Design review: a nanobody against a DUF4286 family protein

The target is a DUF4286 family protein from the Bacteroidota/Chlorobiota group, and the binder is a nanobody. Residues in both are numbered sequentially along the chains shown.

Target sequence: MTIYEVTINIQQDAATEYEAWLREHIGQMLQLQGFLSATWTTAEEAEGGTVTHCVHYFLRDRDALQHYFLHHAEAMRQEGVRLFGGKFTATRRVLNVKEQW
Starting nanobody sequence: QVKLEESGGGLVQAGRSLRLSCAASEHSVDFLLVGWFRQAPGKERESVAVIDWERGRTSYADSVKGRFTISRDNAKKTLYLQMNSLKPEDTAVYYCAAVPYDDLDGISWGQGTQVTVSS

Structure prediction before any mutation:
């Protein structure tokens, strides 16, 4: 099982609109092949007038994530940039689950 | 940003072989995925072959299975496409593609190399 992590810092003045959009966006991501579930968190600490969101998408395997990048990633990224460009930053990681207790 | 440079294209008779190369030697970060795509005149760009950079697992378009082989040299950060039994319908611009771990925003593309297969 592979985790696709997206960490977003969004400016406070767009935080409410971003949250509503992100909720819908996560639902769209979960319709994609091989996306099993998501955990959406926010950080308790603030960073320079921003709100930090972290979404962990749980994917069946690396092949599902590679399929996402081949077919969907550009379109999904561009949607957020179109609506909120200039007000957020995003960083992304690929994590492999070693164990779960 | 990764810089991708393709080479090895050219004019070749049907039934012959070519080997394409794609260099990313100036890039220090590994890749989630690399591959070759192609675009024939008047058609959309299509995936030809992809390889999981870390694990070596490959996937091919049905039209090239058994004829094309993708490989990589991790030390040289170089991707290869061995194209055997070439057909006129393989005529296209071939693009190197990569998803580096330091830029997971989408696919990074090379400039492309022309492959022309004459009958």
């Amino acid at each position: 099982m592979t985790i696709y992590e997206v960490t977003i810092n969004i400016q406070q003045d767009a935080a409410t609109e971003y949250e509503a959009w992100l909720r819908e966006h996560i639902g769209q991501m979960l319709q994609l092949q091989g996306f099993l579930s998501a955990t959406w968190t926010t950080a308790e600490e603030a960073e320079g007038g921003t709100v930090t969101h972290c979404v962990h998408y749980f994917l069946r395997d690396r092949d599902a994530l590679q399929h996402y990048f081949l077919h969907h990633a550009e379109a999904m990224r561009q949607e957020g940039v179109r609506l909120f460009g200039g007000k957020f930053t995003a960083t992304r990681r690929v994590l492999n689950v070693k164990e779960q207790w | 940003q990764v810089k991708l440079e393709e080479s090895g294209g050219g004019l070749v008779q049907a039934g012959r072989s070519l080997r394409l190369s794609c260099a990313a030697s100036e890039h220090s970060v590994d890749f989630l995925l690399v591959g070759w795509f192609r675009q024939a005149p008047g058609k959309e760009r299509e995936s030809v072959a992809v390889i999981d950079w870390e694990r070596g697992r490959t996937s091919y378009a049905d039209s090239v299975k058994g004829r094309f082989t993708i490989s990589r040299d991790n030390a040289k950060k170089t991707l290869y496409l061995q194209m055997n039994s070439l057909k006129p319908e393989d005529t296209a611009v071939y693009y190197c593609a990569a998803v580096p771990y330091d830029d997971l925003d989408g696919i990074s593309w090379g400039q492309g190399t022309q492959v022309t297969v004459s009958s």

The structures are computed models, and whether each change helps or hurts binding is likewise a computational prediction that no measurement has confirmed.

The first mutant combines L104M and D105N, neighbors in the binder's CDR3. In the starting design, which is the first baseline, Leu104 packs against the target's Phe69, Arg92 and Arg93. Asp105 forms a salt bridge with the target's Arg92, and it packs on the target's Arg77 while its backbone hydrogen-bonds to that residue. The double swap is predicted to weaken binding greatly, so the baseline stays. The model no longer settles on a reliable pose, which leaves no new contacts to read. Met104 is still greasy and Asn105 is close to aspartate in shape but uncharged; nothing here shows which swap does the damage.

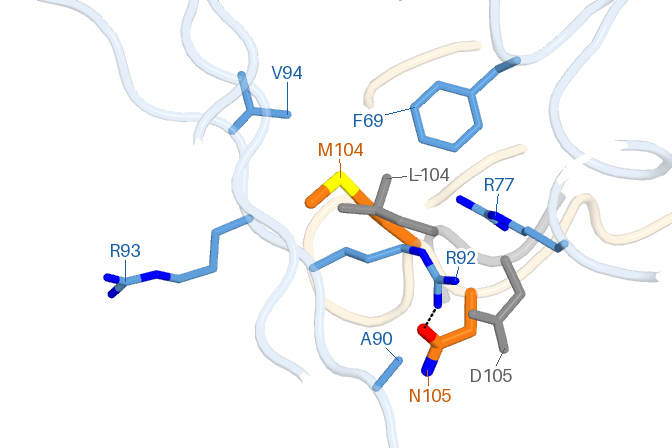
Close-up of L104M and D105N, with the old side chains in gray, the new ones in orange and the target's Phe69, Arg77, Ala90, Arg92, Arg93 and Val94 in blue. These views use one predicted model apiece and draw its polar contacts as dashes; some don't hold up in repeat predictions, and the text doesn't count them.

The next mutant pairs D52Y in CDR2 with V99L in CDR3. Asp52 forms a salt bridge with the target's Arg62 and a hydrogen bond to its Gln66, both on a helix. Val99 packs on the target's Phe69. This pair underperforms the baseline by a wide margin in silico and is dropped. No trustworthy placement emerges for either new side chain. One plausible inference is that a bulky tyrosine ring fits poorly where a small acid sits, but V99L changes at the same time and may share the blame.

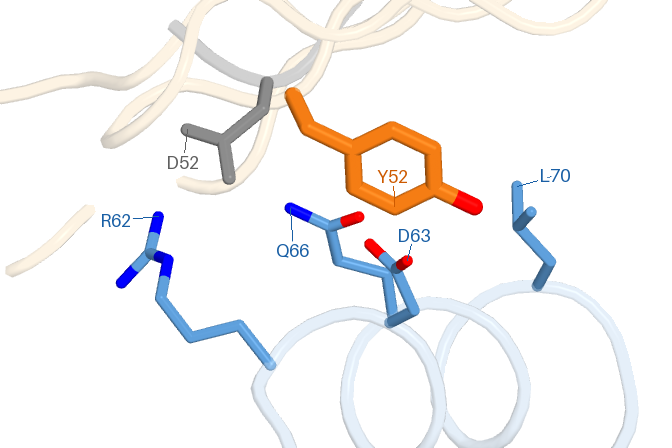
Close-up of D52Y, laid onto the earlier design's pose, with the target's Arg62, Asp63, Gln66 and Leu70.

L33W and G106K come together in the following mutant. Leu33, in CDR1, packs on the target's Gln66 and Leu70. Gly106, in CDR3, makes only slight contact with the target's Phe69. Together the swaps are predicted to impair binding severely, and the baseline is unchanged. The modelled complex loses its definite pose. Tryptophan is much larger than leucine and may simply crowd this spot, though the long, charged Lys106 cannot be ruled out as the cause.

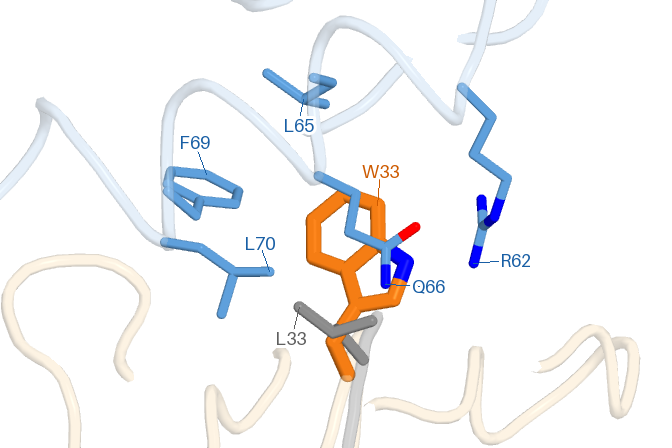
Close-up of L33W with the target's Arg62, Leu65, Gln66, Phe69 and Leu70.

The next mutant changes two CDR3 residues, V99M and Y101A. In the baseline, Val99 packs on the target's Phe69, while Tyr101 hydrogen-bonds to the target's Arg62 and packs on its Val94. The pair is expected to hurt binding badly, and neither swap is kept. Met99 still reaches Phe69, but Ala101 has no lasting contact with the target. The whole pose shifts: the binder's Leu32 loses its contacts with the target's Leu65 and Gln66 and moves onto Val94, while Leu33 gains Leu65 and Phe69. The longer side chain at 99 may disturb the loop, but losing the tyrosine is an equally open explanation.

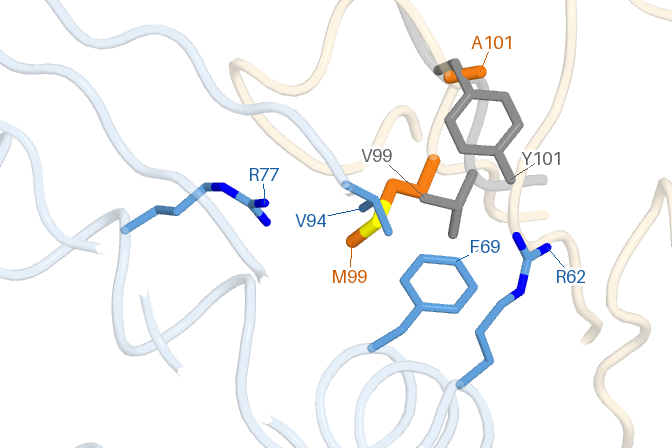
Close-up of V99M and Y101A with the target's Arg62, Phe69, Arg77 and Val94.

G106L is a single swap, so its effect can be read directly. Gly106 has no side chain and only grazes the target's Phe69. The mutant underperforms the baseline in silico, clearly though not drastically, and glycine stays. Leu106 now packs on the target's Glu74, and the neighboring Asp105 of the binder no longer packs on the target's Arg77. The likely reason is a poor match in polarity, since a greasy side chain gains little from lying against a charged one.

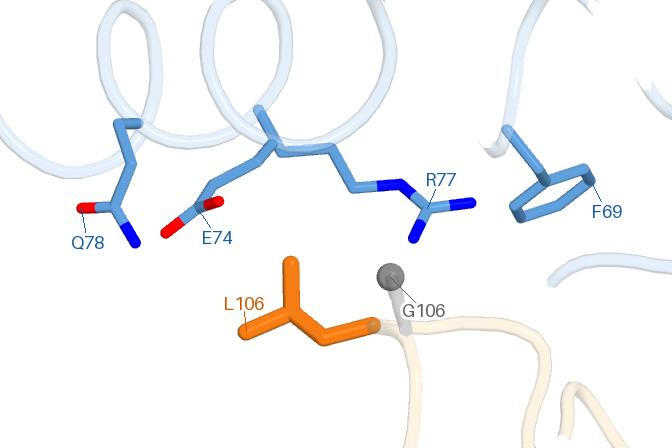
Close-up of G106L with the target's Phe69, Glu74, Arg77 and Gln78.

L33V in CDR1 and R57S in CDR2 form the next mutant. Leu33 packs on the target's Gln66 and Leu70, and Arg57 forms a salt bridge with the target's Asp63. The pair outperforms the baseline in silico, so both swaps are carried forward. Val33 keeps the same two partners, while Ser57 makes no steady contact with the target. The prediction therefore improves even though a salt bridge disappears, which the contacts alone do not explain. A slightly smaller greasy side chain may fit better at 33, but this mutant does not separate the two swaps.

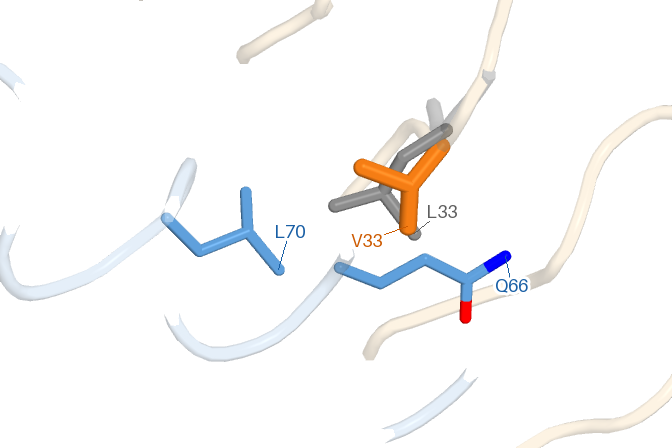
Close-up of L33V with the target's Gln66 and Leu70.

On this new baseline, D52W is tried with V99L. Asp52 now packs on the target's Arg62 and Gln66, keeps its salt bridge with Arg62 and its hydrogen bond to Gln66, and sits near the like-charged Asp63. Val99 still packs on the target's Phe69. This mutant is predicted to weaken binding by a large amount, and the baseline holds. The model gives no dependable pose. Tryptophan, like tyrosine, is a bulky replacement for aspartate, so size is a reasonable suspect at 52; V99L is present both times, however, and could be responsible instead.

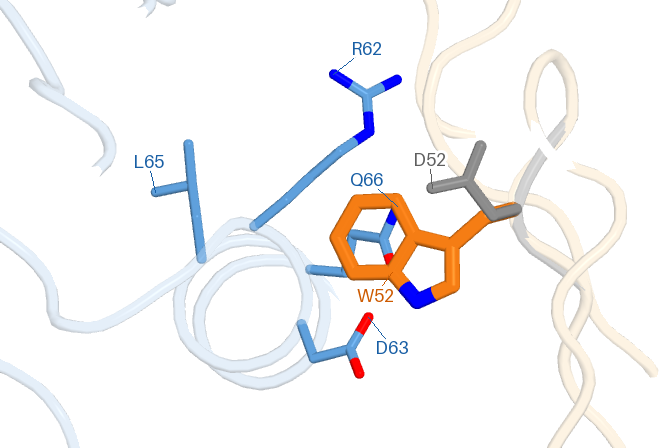
Close-up of D52W, laid onto the earlier design's pose, with the target's Arg62, Asp63, Leu65 and Gln66.

V99P and Y101I change the same two CDR3 positions as an earlier mutant, with different residues. Val99 packs on the target's Phe69; Tyr101 hydrogen-bonds to the target's Arg62 and packs on its Val94. The result is a large predicted loss of binding, and the baseline is retained. Neither new residue can be placed with confidence. Proline stiffens a backbone, which may not suit this loop, while isoleucine cannot offer tyrosine's hydrogen bond. The pair does not show which matters more.

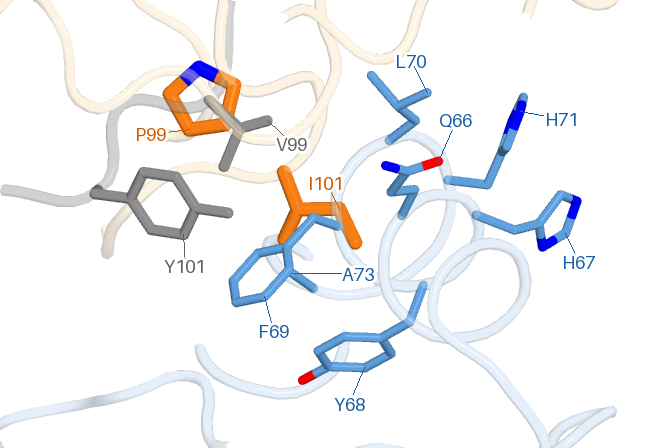
Close-up of V99P and Y101I, laid onto the earlier design's pose, with the target's Gln66, His67, Tyr68, Phe69, Leu70, His71 and Ala73.

V33A tests position 33 alone. Val33 packs on the target's Gln66 and Leu70, a polar and a greasy residue side by side on the helix. The swap is predicted to impair binding plainly, and valine stays. Ala33 touches the same two residues, so the list of partners does not reveal the difference. The probable cause is size: alanine has less greasy surface to bury against Leu70.

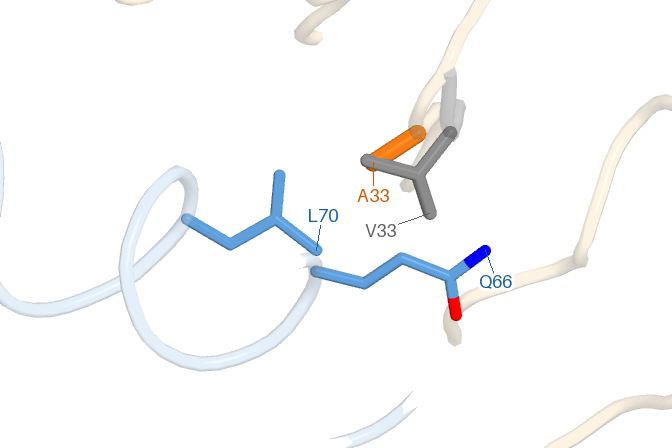
Close-up of V33A with the target's Gln66 and Leu70.

The next mutant restores arginine at 57 with S57R and adds D105G. Ser57 has no steady contact with the target. Asp105 forms a salt bridge with the target's Arg92, and its backbone hydrogen-bonds to the target's Arg77. Together the swaps are predicted to strengthen binding, and both join the baseline. Arg57 regains its salt bridge with the target's Asp63. Gly105 gives up the Arg92 salt bridge but makes a backbone-to-backbone hydrogen bond with the target's Glu74. Nearby, the binder's Asp103 gains a salt bridge with Arg77, and Ile107 now packs on Glu74. Glycine's flexibility may let the loop settle differently, but the restored Arg57 could also account for the gain.

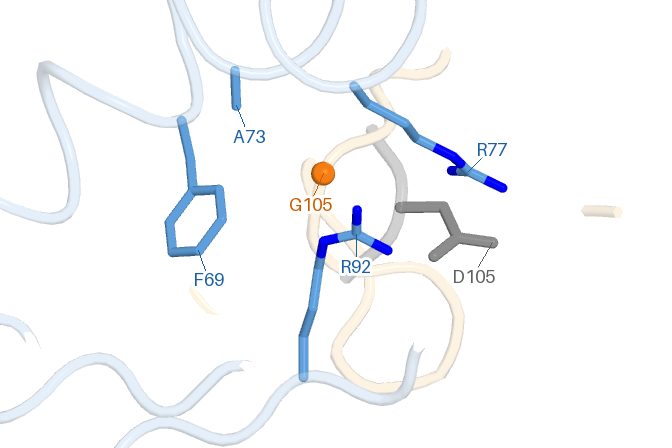
Close-up of D105G with the target's Phe69, Ala73, Arg77 and Arg92.

L32F is a single swap in CDR1. Leu32 packs on the target's Gln66, Phe69 and Val94, and its backbone hydrogen-bonds to Gln66. The mutant outperforms the baseline in silico, and phenylalanine is carried forward. Phe32 keeps all of those contacts and also packs on the target's Arg62 and Leu65. The likely reason is that a larger aromatic side chain covers more of this mostly greasy patch. No other swap is present, so the predicted gain belongs to this one.

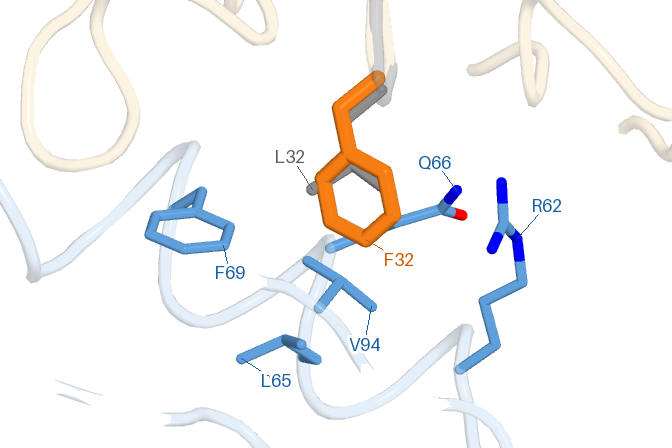
Close-up of L32F with the target's Arg62, Leu65, Gln66, Phe69 and Val94.

Y101R and I107V, both in CDR3, are tested together. Tyr101 hydrogen-bonds to the target's Arg62, and Ile107 packs on the target's Leu70 and Glu74. Predicted binding is essentially unchanged, so the baseline stays. Arg101 sits near the like-charged Arg62, and Val107 only skims Phe69 and Glu74, while the binder's Val99 gains packing on Leu70. A lost hydrogen bond and two like charges would normally look unfavorable; the added Val99 contact may offset them, but the model does not prove it.

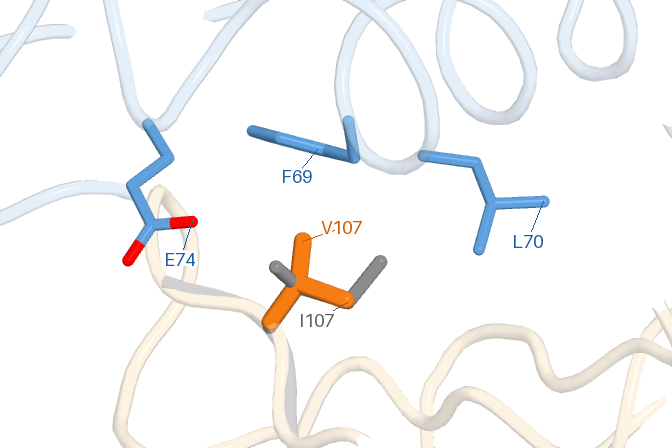
Close-up of I107V with the target's Phe69, Leu70 and Glu74.

In the next mutant, D103Q accompanies I107V. Asp103 forms a salt bridge with the target's Arg77, and Ile107 packs on the target's Leu70 and Glu74. In silico, the mutant performs on a par with the baseline, which is kept. Gln103 makes no steady contact with the target, and Val107 holds on to Leu70 but not Glu74. Gln103 lacks the charge needed for the salt bridge, yet that loss carries no visible predicted cost in this pairing.

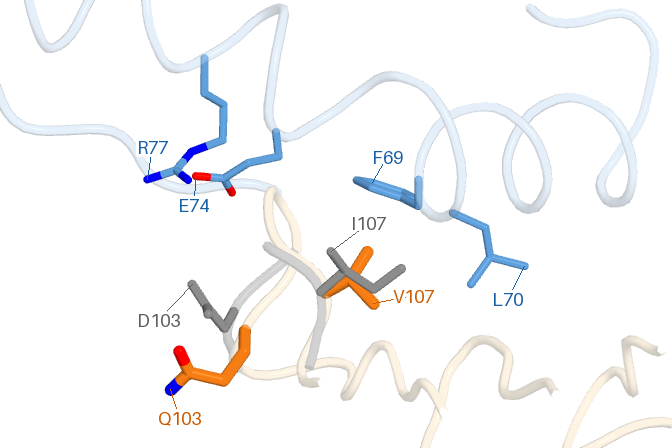
Close-up of D103Q and I107V with the target's Phe69, Leu70, Glu74 and Arg77.

D52Q in CDR2 and G106Y in CDR3 come next. Asp52 forms a salt bridge with the target's Arg62 and both hydrogen-bonds to and packs on its Gln66; Gly106 barely meets the target's Arg77. The pair is expected neither to help nor to hurt, and the baseline remains. Gln52 hydrogen-bonds to the target's Arg62, Asp63 and Gln66, and Tyr106 packs on and hydrogen-bonds to Arg77. Against these gains, the binder's Glu54 loses its salt bridge with Arg62 and Phe37 loses its packing on His71. New polar contacts probably balance the lost ones.

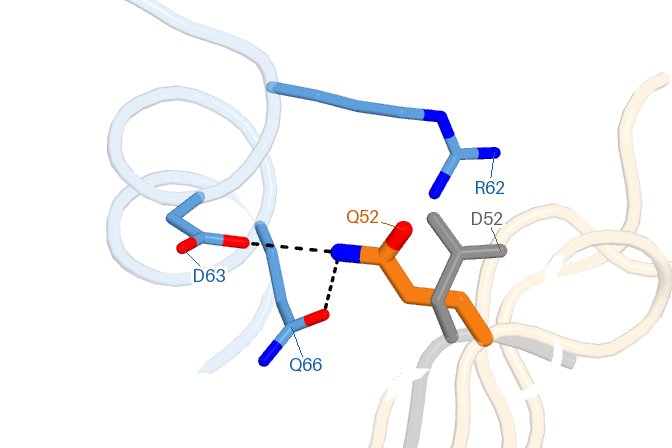
Close-up of D52Q with the target's Arg62, Asp63 and Gln66.

D103E, again in CDR3, keeps the negative charge but lengthens the side chain. Asp103 forms a salt bridge with the target's Arg77. The swap makes no real difference to predicted binding, and aspartate stays in the baseline. Glu103 has no steady contact with the target, so the salt bridge is gone despite the matching charge. This single swap suggests that the bridge adds little to the prediction.

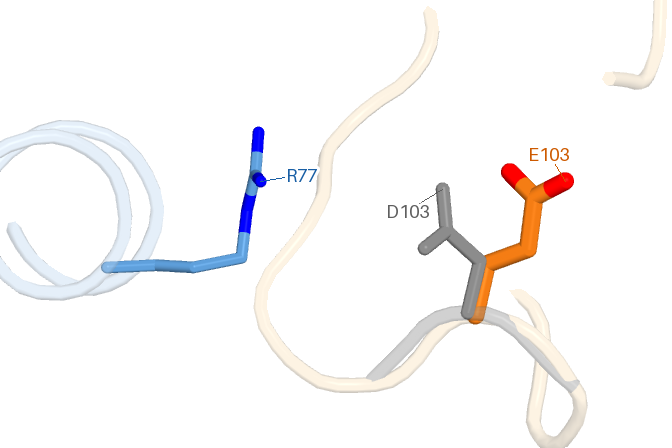
Close-up of D103E with the target's Arg77.

The last mutant joins V99R and I107L. Val99 packs on the target's Phe69, and Ile107 packs on the target's Leu70 and Glu74. The pair is predicted to weaken binding greatly, and neither swap is adopted. Arg99 still packs on Phe69, and its side chain hydrogen-bonds to that residue's backbone, but Leu107 loses steady contact with the target. The binder's Phe37 also loses His71, and Asp103 loses Arg77, while the backbone of Gly105 gains a hydrogen bond to Arg77. A long, charged side chain probably suits this greasy spot poorly, although I107L may contribute.

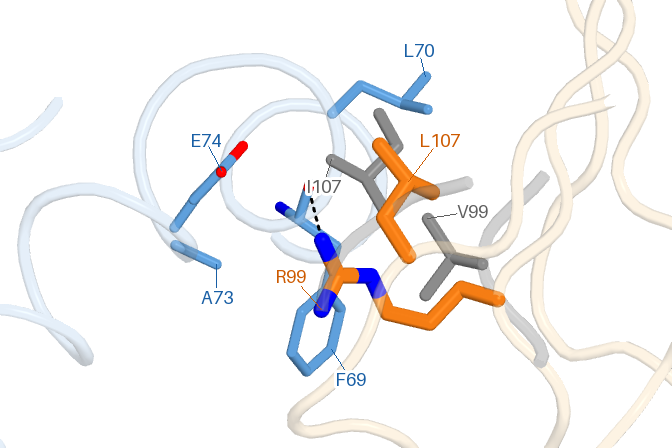
Close-up of V99R and I107L with the target's Phe69, Leu70, Ala73 and Glu74.

The best design overall is therefore the baseline that carries L32F, L33V and D105G, with the original Arg57 back in place. It is predicted to bind far better than the starting design, and its modelled interface is confident.

Final nanobody sequence: QVKLEESGGGLVQAGRSLRLSCAASEHSVDFFVVGWFRQAPGKERESVAVIDWERGRTSYADSVKGRFTISRDNAKKTLYLQMNSLKPEDTAVYYCAAVPYDDLGGISWGQGTQVTVSS

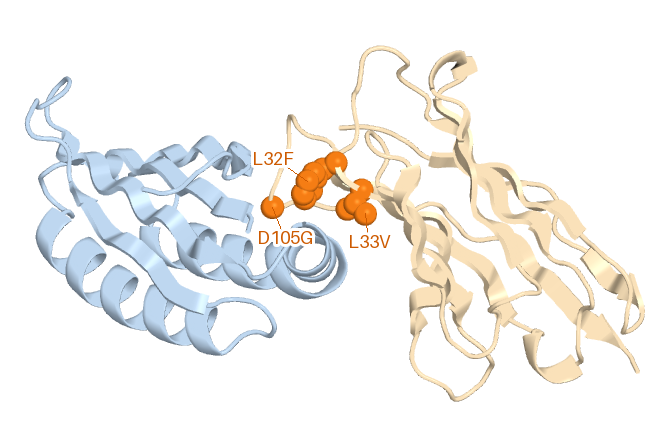
The whole final complex, with the target in pale blue, the binder in pale orange and the side chains that differ from the start as orange spheres.

What this target seems to want is a greasy center with charged and polar contacts around it. The center is the helix face around Leu65, Phe69 and Leu70, with Val94 on a neighboring strand. For binder position 32, the predictions favor a large aromatic side chain; phenylalanine beats leucine on its own. Position 33 favors a mid-sized greasy residue: valine beats alanine directly, its advantage over leucine comes only from a paired swap, and tryptophan appears only in a poor pair. Position 99 is best left as valine, since every mutant that changes it is predicted to do much worse, though always alongside another swap.

Around that center, the target's Arg62 and Gln66 suit a compact polar or acidic residue at 52. Aspartate works and glutamine is tolerated in a pair, while the bulky aromatics appear only in mutants with large predicted losses. Position 105 favors glycine, with the caution that Arg57 returned in the same step. At 106, glycine is safe, leucine is predicted to hurt, and tyrosine is tolerated in a pair. Positions 103 and 107 look more forgiving: losing the salt bridge from 103 costs little in the predictions, and valine at 107 is tolerated in both pairs that include it. Position 101 remains unsettled, because arginine is tolerated there while alanine and isoleucine appear only beside changes at 99. Overall, the predictions favor filling the greasy patch snugly, keeping bulk away from 52 and leaving 99 alone, rather than counting salt bridges.